Reshaping a nanobody against the Lon N-terminal domain

The target is the N-terminal domain of Lon, an ATP-dependent protease, from Desulforamulus reducens. The site is a helical surface where small and hydrophobic side chains lie among charged ones. The binder is a 122-residue nanobody, and both chains are numbered sequentially, without antibody numbering. All structures and binding effects here are computed, not measured.

Target sequence: LPLLPLRGILVFPYMVIHLDVGREKSIQAIEEAMVQDRMIFLATQREAQTDEPTVDDIYNIGTVAEVKQLLKLPGGTIRVLVEGIARAKIEKYEHQDPYFRVEVQQYSEEFEKGAEVEALMRSLVYQFEQYVKLSKRIPPETVVSVVNLEEPGRLADIIASHLALKIEDKQNVLESVEIVDRLEKLCGIVAKEL

Starting nanobody: QVQLQESGGGLVQAGGSLRLSCAASGTISDAFHVGWYRQAPGKERELVASIFTDVLTFYADSVKGRFTISRDNAKNTVYLQMNSLKPEDTAVYYCAVRLLDPGRRRSVYRYWGQGTQVTVSS

Each variant makes one substitution in the nanobody and is compared with the template, the best design so far.

Weaker or stronger: the nanobody with R98L? Prediction: stronger. In CDR3, Arg98 forms salt bridges with the target's Glu116 and Glu184. Leucine keeps only the packing against Glu184, while the binder's Phe52 loses touch with Cys187 and its Thr53 drops a hydrogen bond to Gln127. These losses do not explain the gain, though a partly buried arginine may cost more than its salt bridges repay. R98L joins the template.

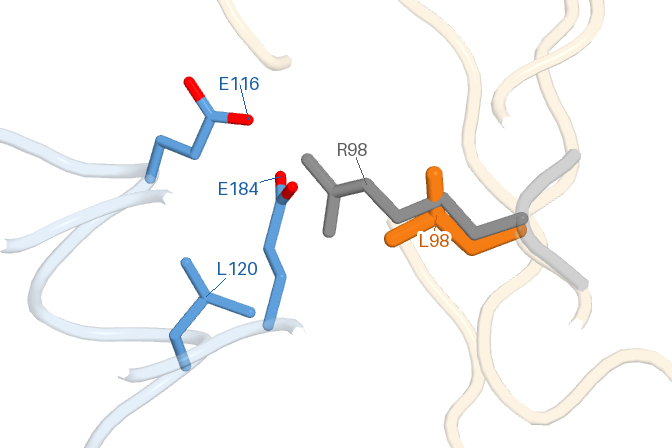
R98L beside target Glu116, Leu120 and Glu184, with the old side chain gray, the new one orange and target residues blue. Only one of the repeated predictions is pictured each time, with dashes for its possible hydrogen bonds; the discussion ignores those that don't recur across predictions.

Does the R105T variant enhance binding? Prediction: no, binding is essentially unaltered. Arginine and threonine at this CDR3 position both only graze the target's Asn172, which probably leaves little to gain or lose. The neighboring Arg106 picks up packing against target Asp169, but the template keeps Arg105.

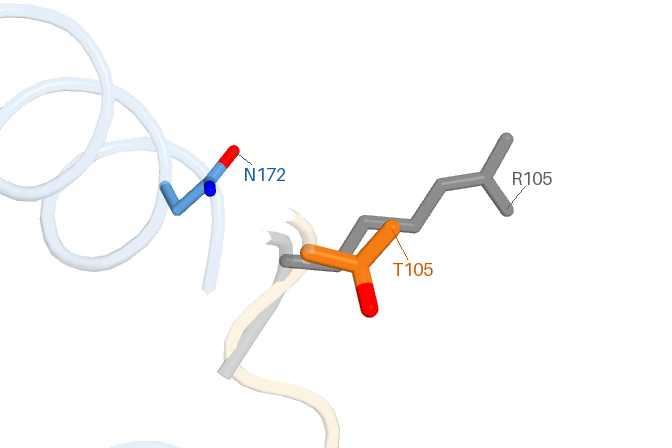
R105T beside target Asn172.

Could L100R boost affinity? Prediction: no, it likely reduces binding sharply. Leu100 in CDR3 rests against the target's Ile189 and Lys192. With arginine, no reliable binding mode emerges, perhaps because it brings a positive charge to a greasy patch next to a lysine. Leu100 stays.

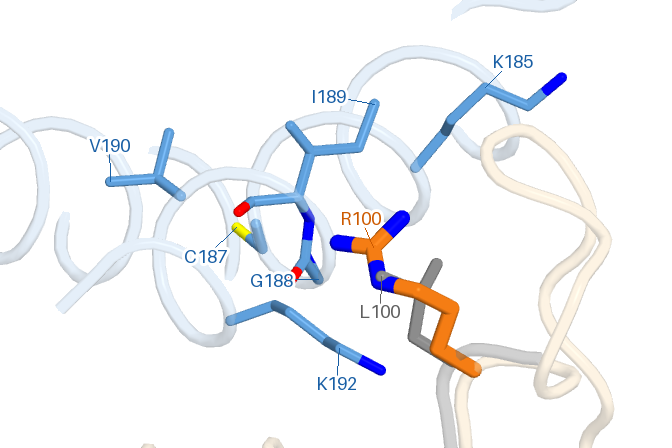
L100R overlaid on the template complex, near target Gly188, Ile189 and Lys192.

Does F58D make binding weaker or stronger? Prediction: much weaker. The CDR2 ring of Phe58 covers the target's Ala115, Ala119 and Arg122. Aspartate might in principle pair with that arginine, but it offers the alanines little nonpolar surface, and the variant has no dependable placement. Phe58 is retained.

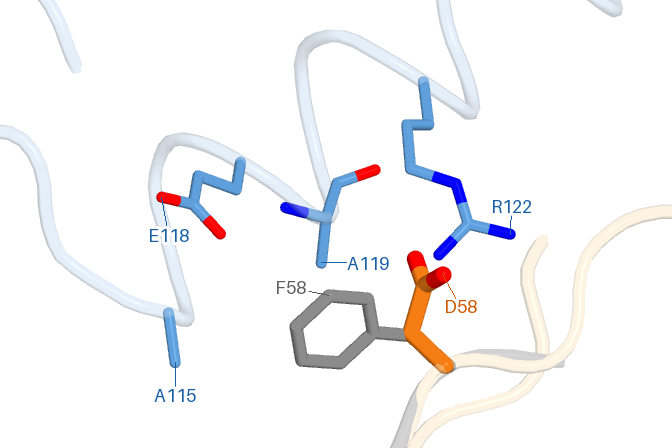
F58D overlaid on the template complex, near target Ala115, Glu118, Ala119 and Arg122.

Does the F52L variant improve binding? Prediction: no, it greatly reduces binding. Phe52, also in CDR2, lies against the target's Ala119, Leu120 and Ser123. Leucine is hydrophobic too, but smaller and branched, and the modelled complex becomes uncertain. The flat ring seems to matter, and it stays.

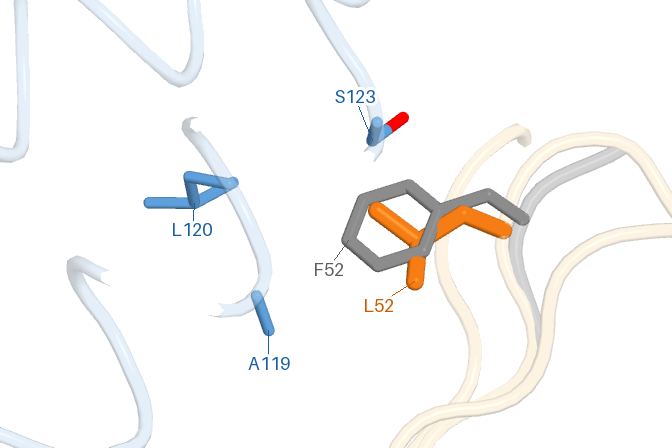
F52L beside target Ala119, Leu120 and Ser123.

Could F52Y raise affinity? Prediction: no, it likely lowers it severely. Tyrosine keeps the ring that meets target Ala119, Leu120 and Ser123, yet this variant also lacks a convincing fit. Taken with leucine, that suggests a snug space suited to a ring with no added hydroxyl. Phe52 remains.

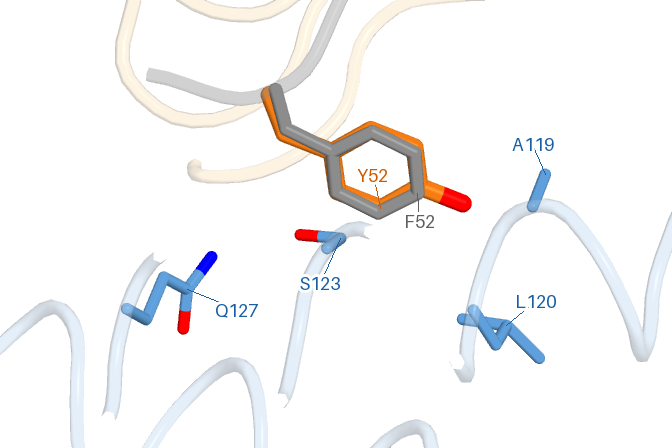
F52Y beside target Ala119, Leu120, Ser123 and Gln127.

Weaker or stronger: the nanobody with R106H? Prediction: far weaker. In the template, Arg106 in CDR3 forms salt bridges with the target's Asp169 and Glu193. Histidine is shorter and mostly neutral, so it probably cannot serve this acidic pair, and the binder's position becomes unclear. Arg106 is kept.

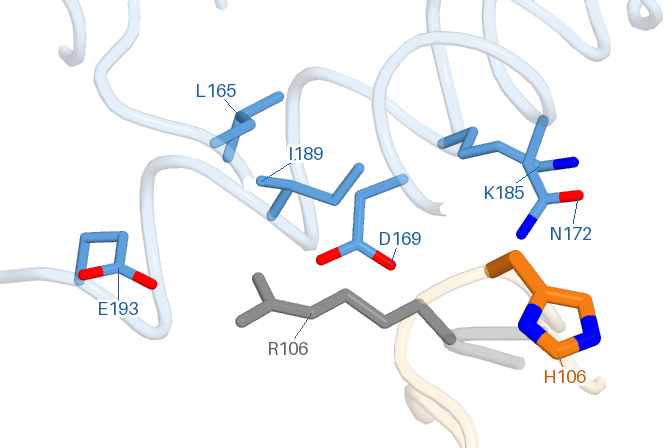
R106H near target Asp169, Asn172 and Glu193.

Does the F32W variant enhance binding? Prediction: no, it reduces binding greatly. Phe32 in CDR1 sits on the target's Cys187 and Gly188, where the absence of a glycine side chain lets a ring approach the helix closely. Tryptophan yields no trustworthy complex, possibly because its double ring overfills the spot. The template is unchanged.

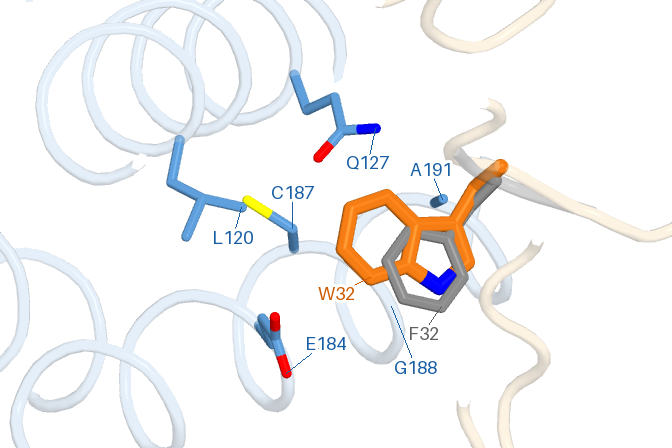
F32W near target Glu184, Cys187, Gly188 and Ala191.

Could L56F boost affinity? Prediction: yes, it likely boosts binding. Leu56 in CDR2 touches the target's Ser123 and Tyr126. Phenylalanine keeps both and adds Arg122, plausibly because a broad ring suits aromatic and arginine neighbors. Elsewhere, the binder's Thr53 gains contact with Ala191 and its Arg104 a backbone hydrogen bond to Asn172. Its Leu100 slips away from Lys192, and its Arg106 loses the Glu193 salt bridge. L56F joins R98L in the template.

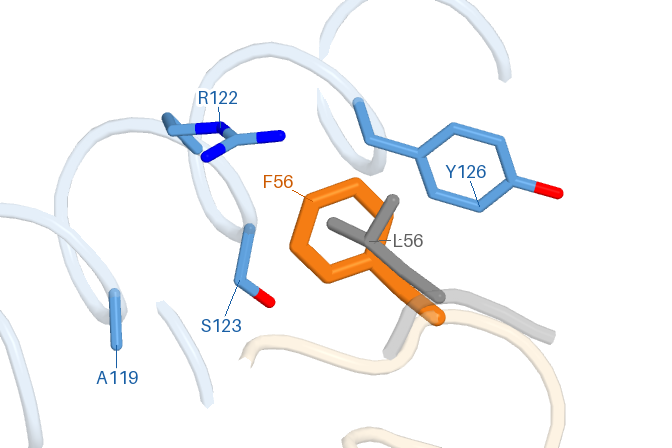
L56F beside target Ala119, Arg122, Ser123 and Tyr126.

Does L100V make binding weaker or stronger? Prediction: much weaker. The binder's Leu100 now packs against target Gly188 and Ile189. Valine is one carbon shorter and may fail to reach them, and no clear binding mode is found. Being nonpolar is apparently not enough, so leucine stays.

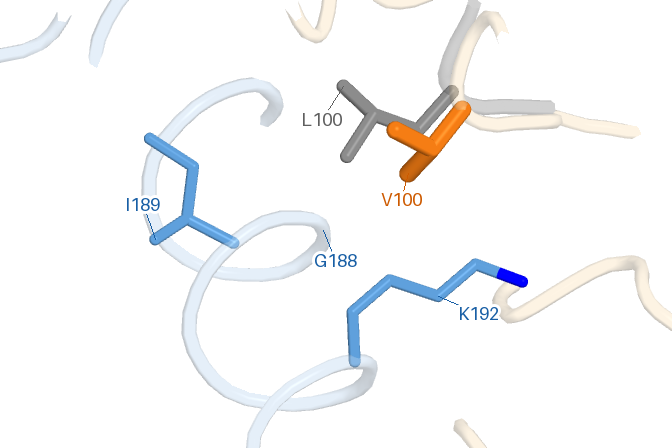
L100V beside target Gly188, Ile189 and Lys192.

Does the F58R variant improve binding? Prediction: no, it reduces binding. The template's Phe58 spans target Ala115, Glu118, Ala119 and Arg122. With arginine, the nanobody docks differently, and Arg58 touches the target's Gln28 and forms salt bridges with Glu31 and Glu32. Since aspartate also fares poorly, the original patch seems to prefer an uncharged ring to either charge. Phe58 stays.

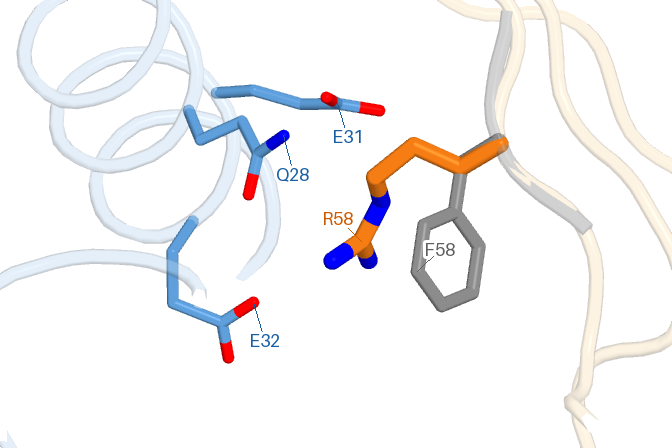
F58R with the two binders superimposed, showing target Gln28, Glu31 and Glu32.

Could L100F raise affinity? Prediction: no, it likely lowers it sharply. A ring replaces the leucine lying on target Gly188 and Ile189, and the binder can no longer be placed with confidence. Arginine, valine and phenylalanine all fall short, which points to a need for leucine's particular size and shape. The template keeps it.

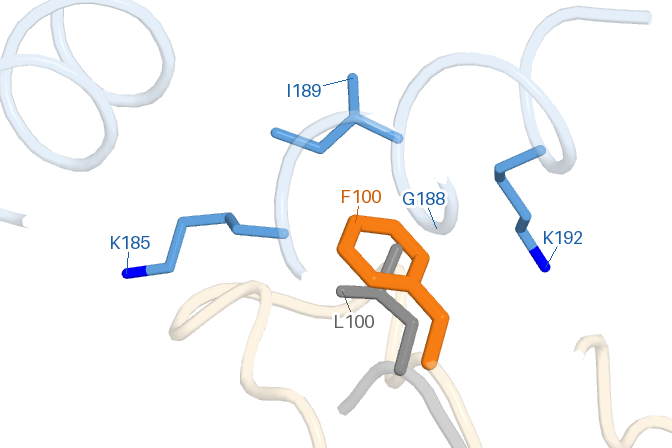
L100F overlaid on the template complex, near target Lys185, Gly188, Ile189 and Lys192.

Weaker or stronger: the nanobody with F32L? Prediction: far weaker. Leucine probably cannot lie across the target's Cys187 and Gly188 as Phe32 does, and the variant has no reliable fit. With both a larger and a smaller replacement faring badly, a single flat ring looks best matched. Phe32 remains.

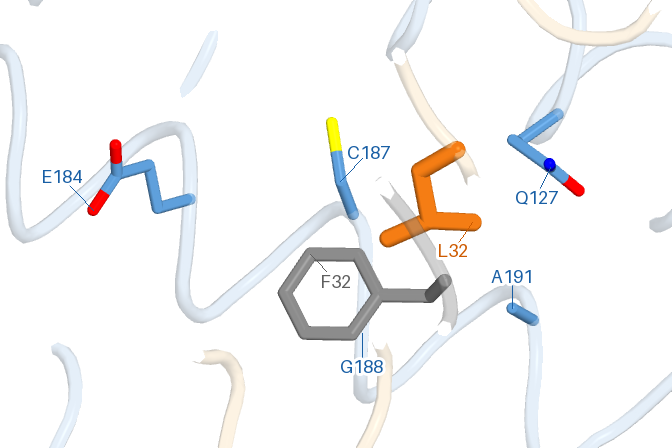
F32L near target Glu184, Cys187, Gly188 and Ala191.

Does the R110N variant enhance binding? Prediction: no, it greatly reduces binding. Arg110 in CDR3 forms salt bridges with the target's Glu116 and Glu184. Short, neutral asparagine cannot make these, and the complex becomes uncertain. With the binder's Arg98 already gone, this charge may be especially hard to spare. Arg110 is retained.

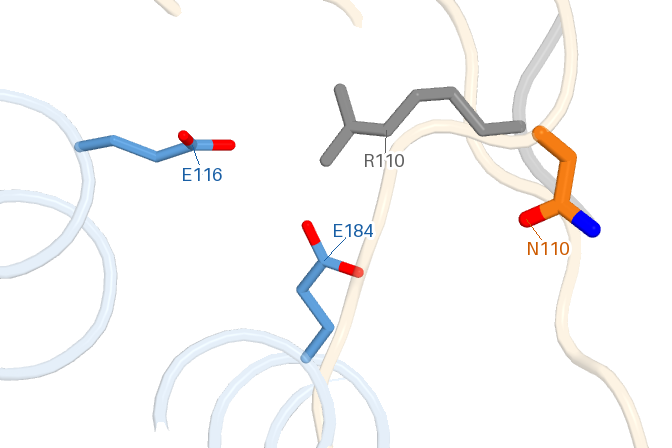
R110N overlaid on the template complex, near target Glu116 and Glu184.

Could H33F boost affinity? Prediction: yes, it likely boosts binding substantially. His33 in CDR1 has no consistent contact with the target, whereas phenylalanine packs against Ala119 and Leu120. The binder's Phe52 gives up those two residues and meets Gln127 and Cys187 instead, and framework Tyr37 gains packing against target Glu116. The two phenylalanines appear to fill the hydrophobic center better than one alone. H33F is carried forward.

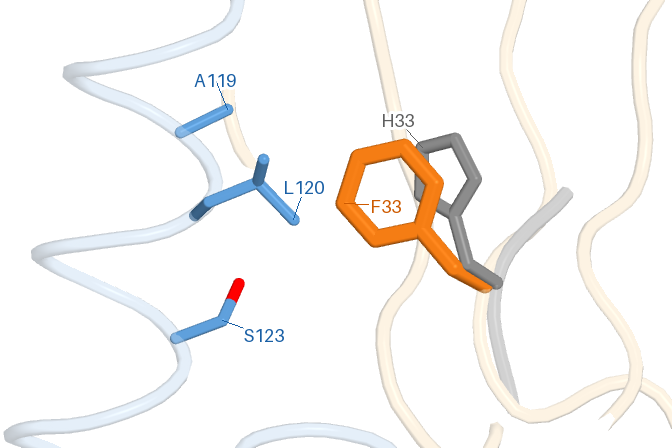
H33F beside target Ala119, Leu120 and Ser123.

The best design is R98L/L56F/H33F. It has a confidently modelled interface and is predicted to bind far better than the starting nanobody.

Final nanobody: QVQLQESGGGLVQAGGSLRLSCAASGTISDAFFVGWYRQAPGKERELVASIFTDVFTFYADSVKGRFTISRDNAKNTVYLQMNSLKPEDTAVYYCAVLLLDPGRRRSVYRYWGQGTQVTVSS

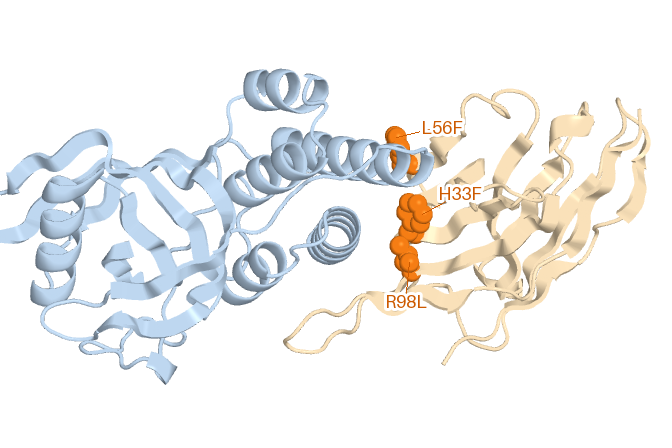
The final complex, with the target pale blue, the binder pale orange and side chains that differ from the start as orange spheres.

What does this target want from a binder? The predictions favor a center built from phenylalanines. The binder's Phe32 covers target Cys187 and Gly188, Phe33 covers Ala119 and Leu120, and Phe52 reaches from Ser123 to Ala191. Its Phe56 meets Arg122 and Tyr126, and Phe58 lies along Ala115 to Arg122. In CDR3, the predictions favor leucine at 98 against target Glu184 and at 100 against Gly188, Ile189 and Lys192. They also favor arginine at 106, facing target Asp169 and Glu193, and at 110, facing Glu184, while position 105 accepts arginine or threonine.

The computed results argue against charges at binder positions 58 and 100, against shortening and neutralizing the arginines at 106 and 110, and against even conservative changes of size or shape at 32, 52 and 100. The modelled gains come from better nonpolar packing at 33 and 56, and from trading a salt-bridged arginine for leucine at 98.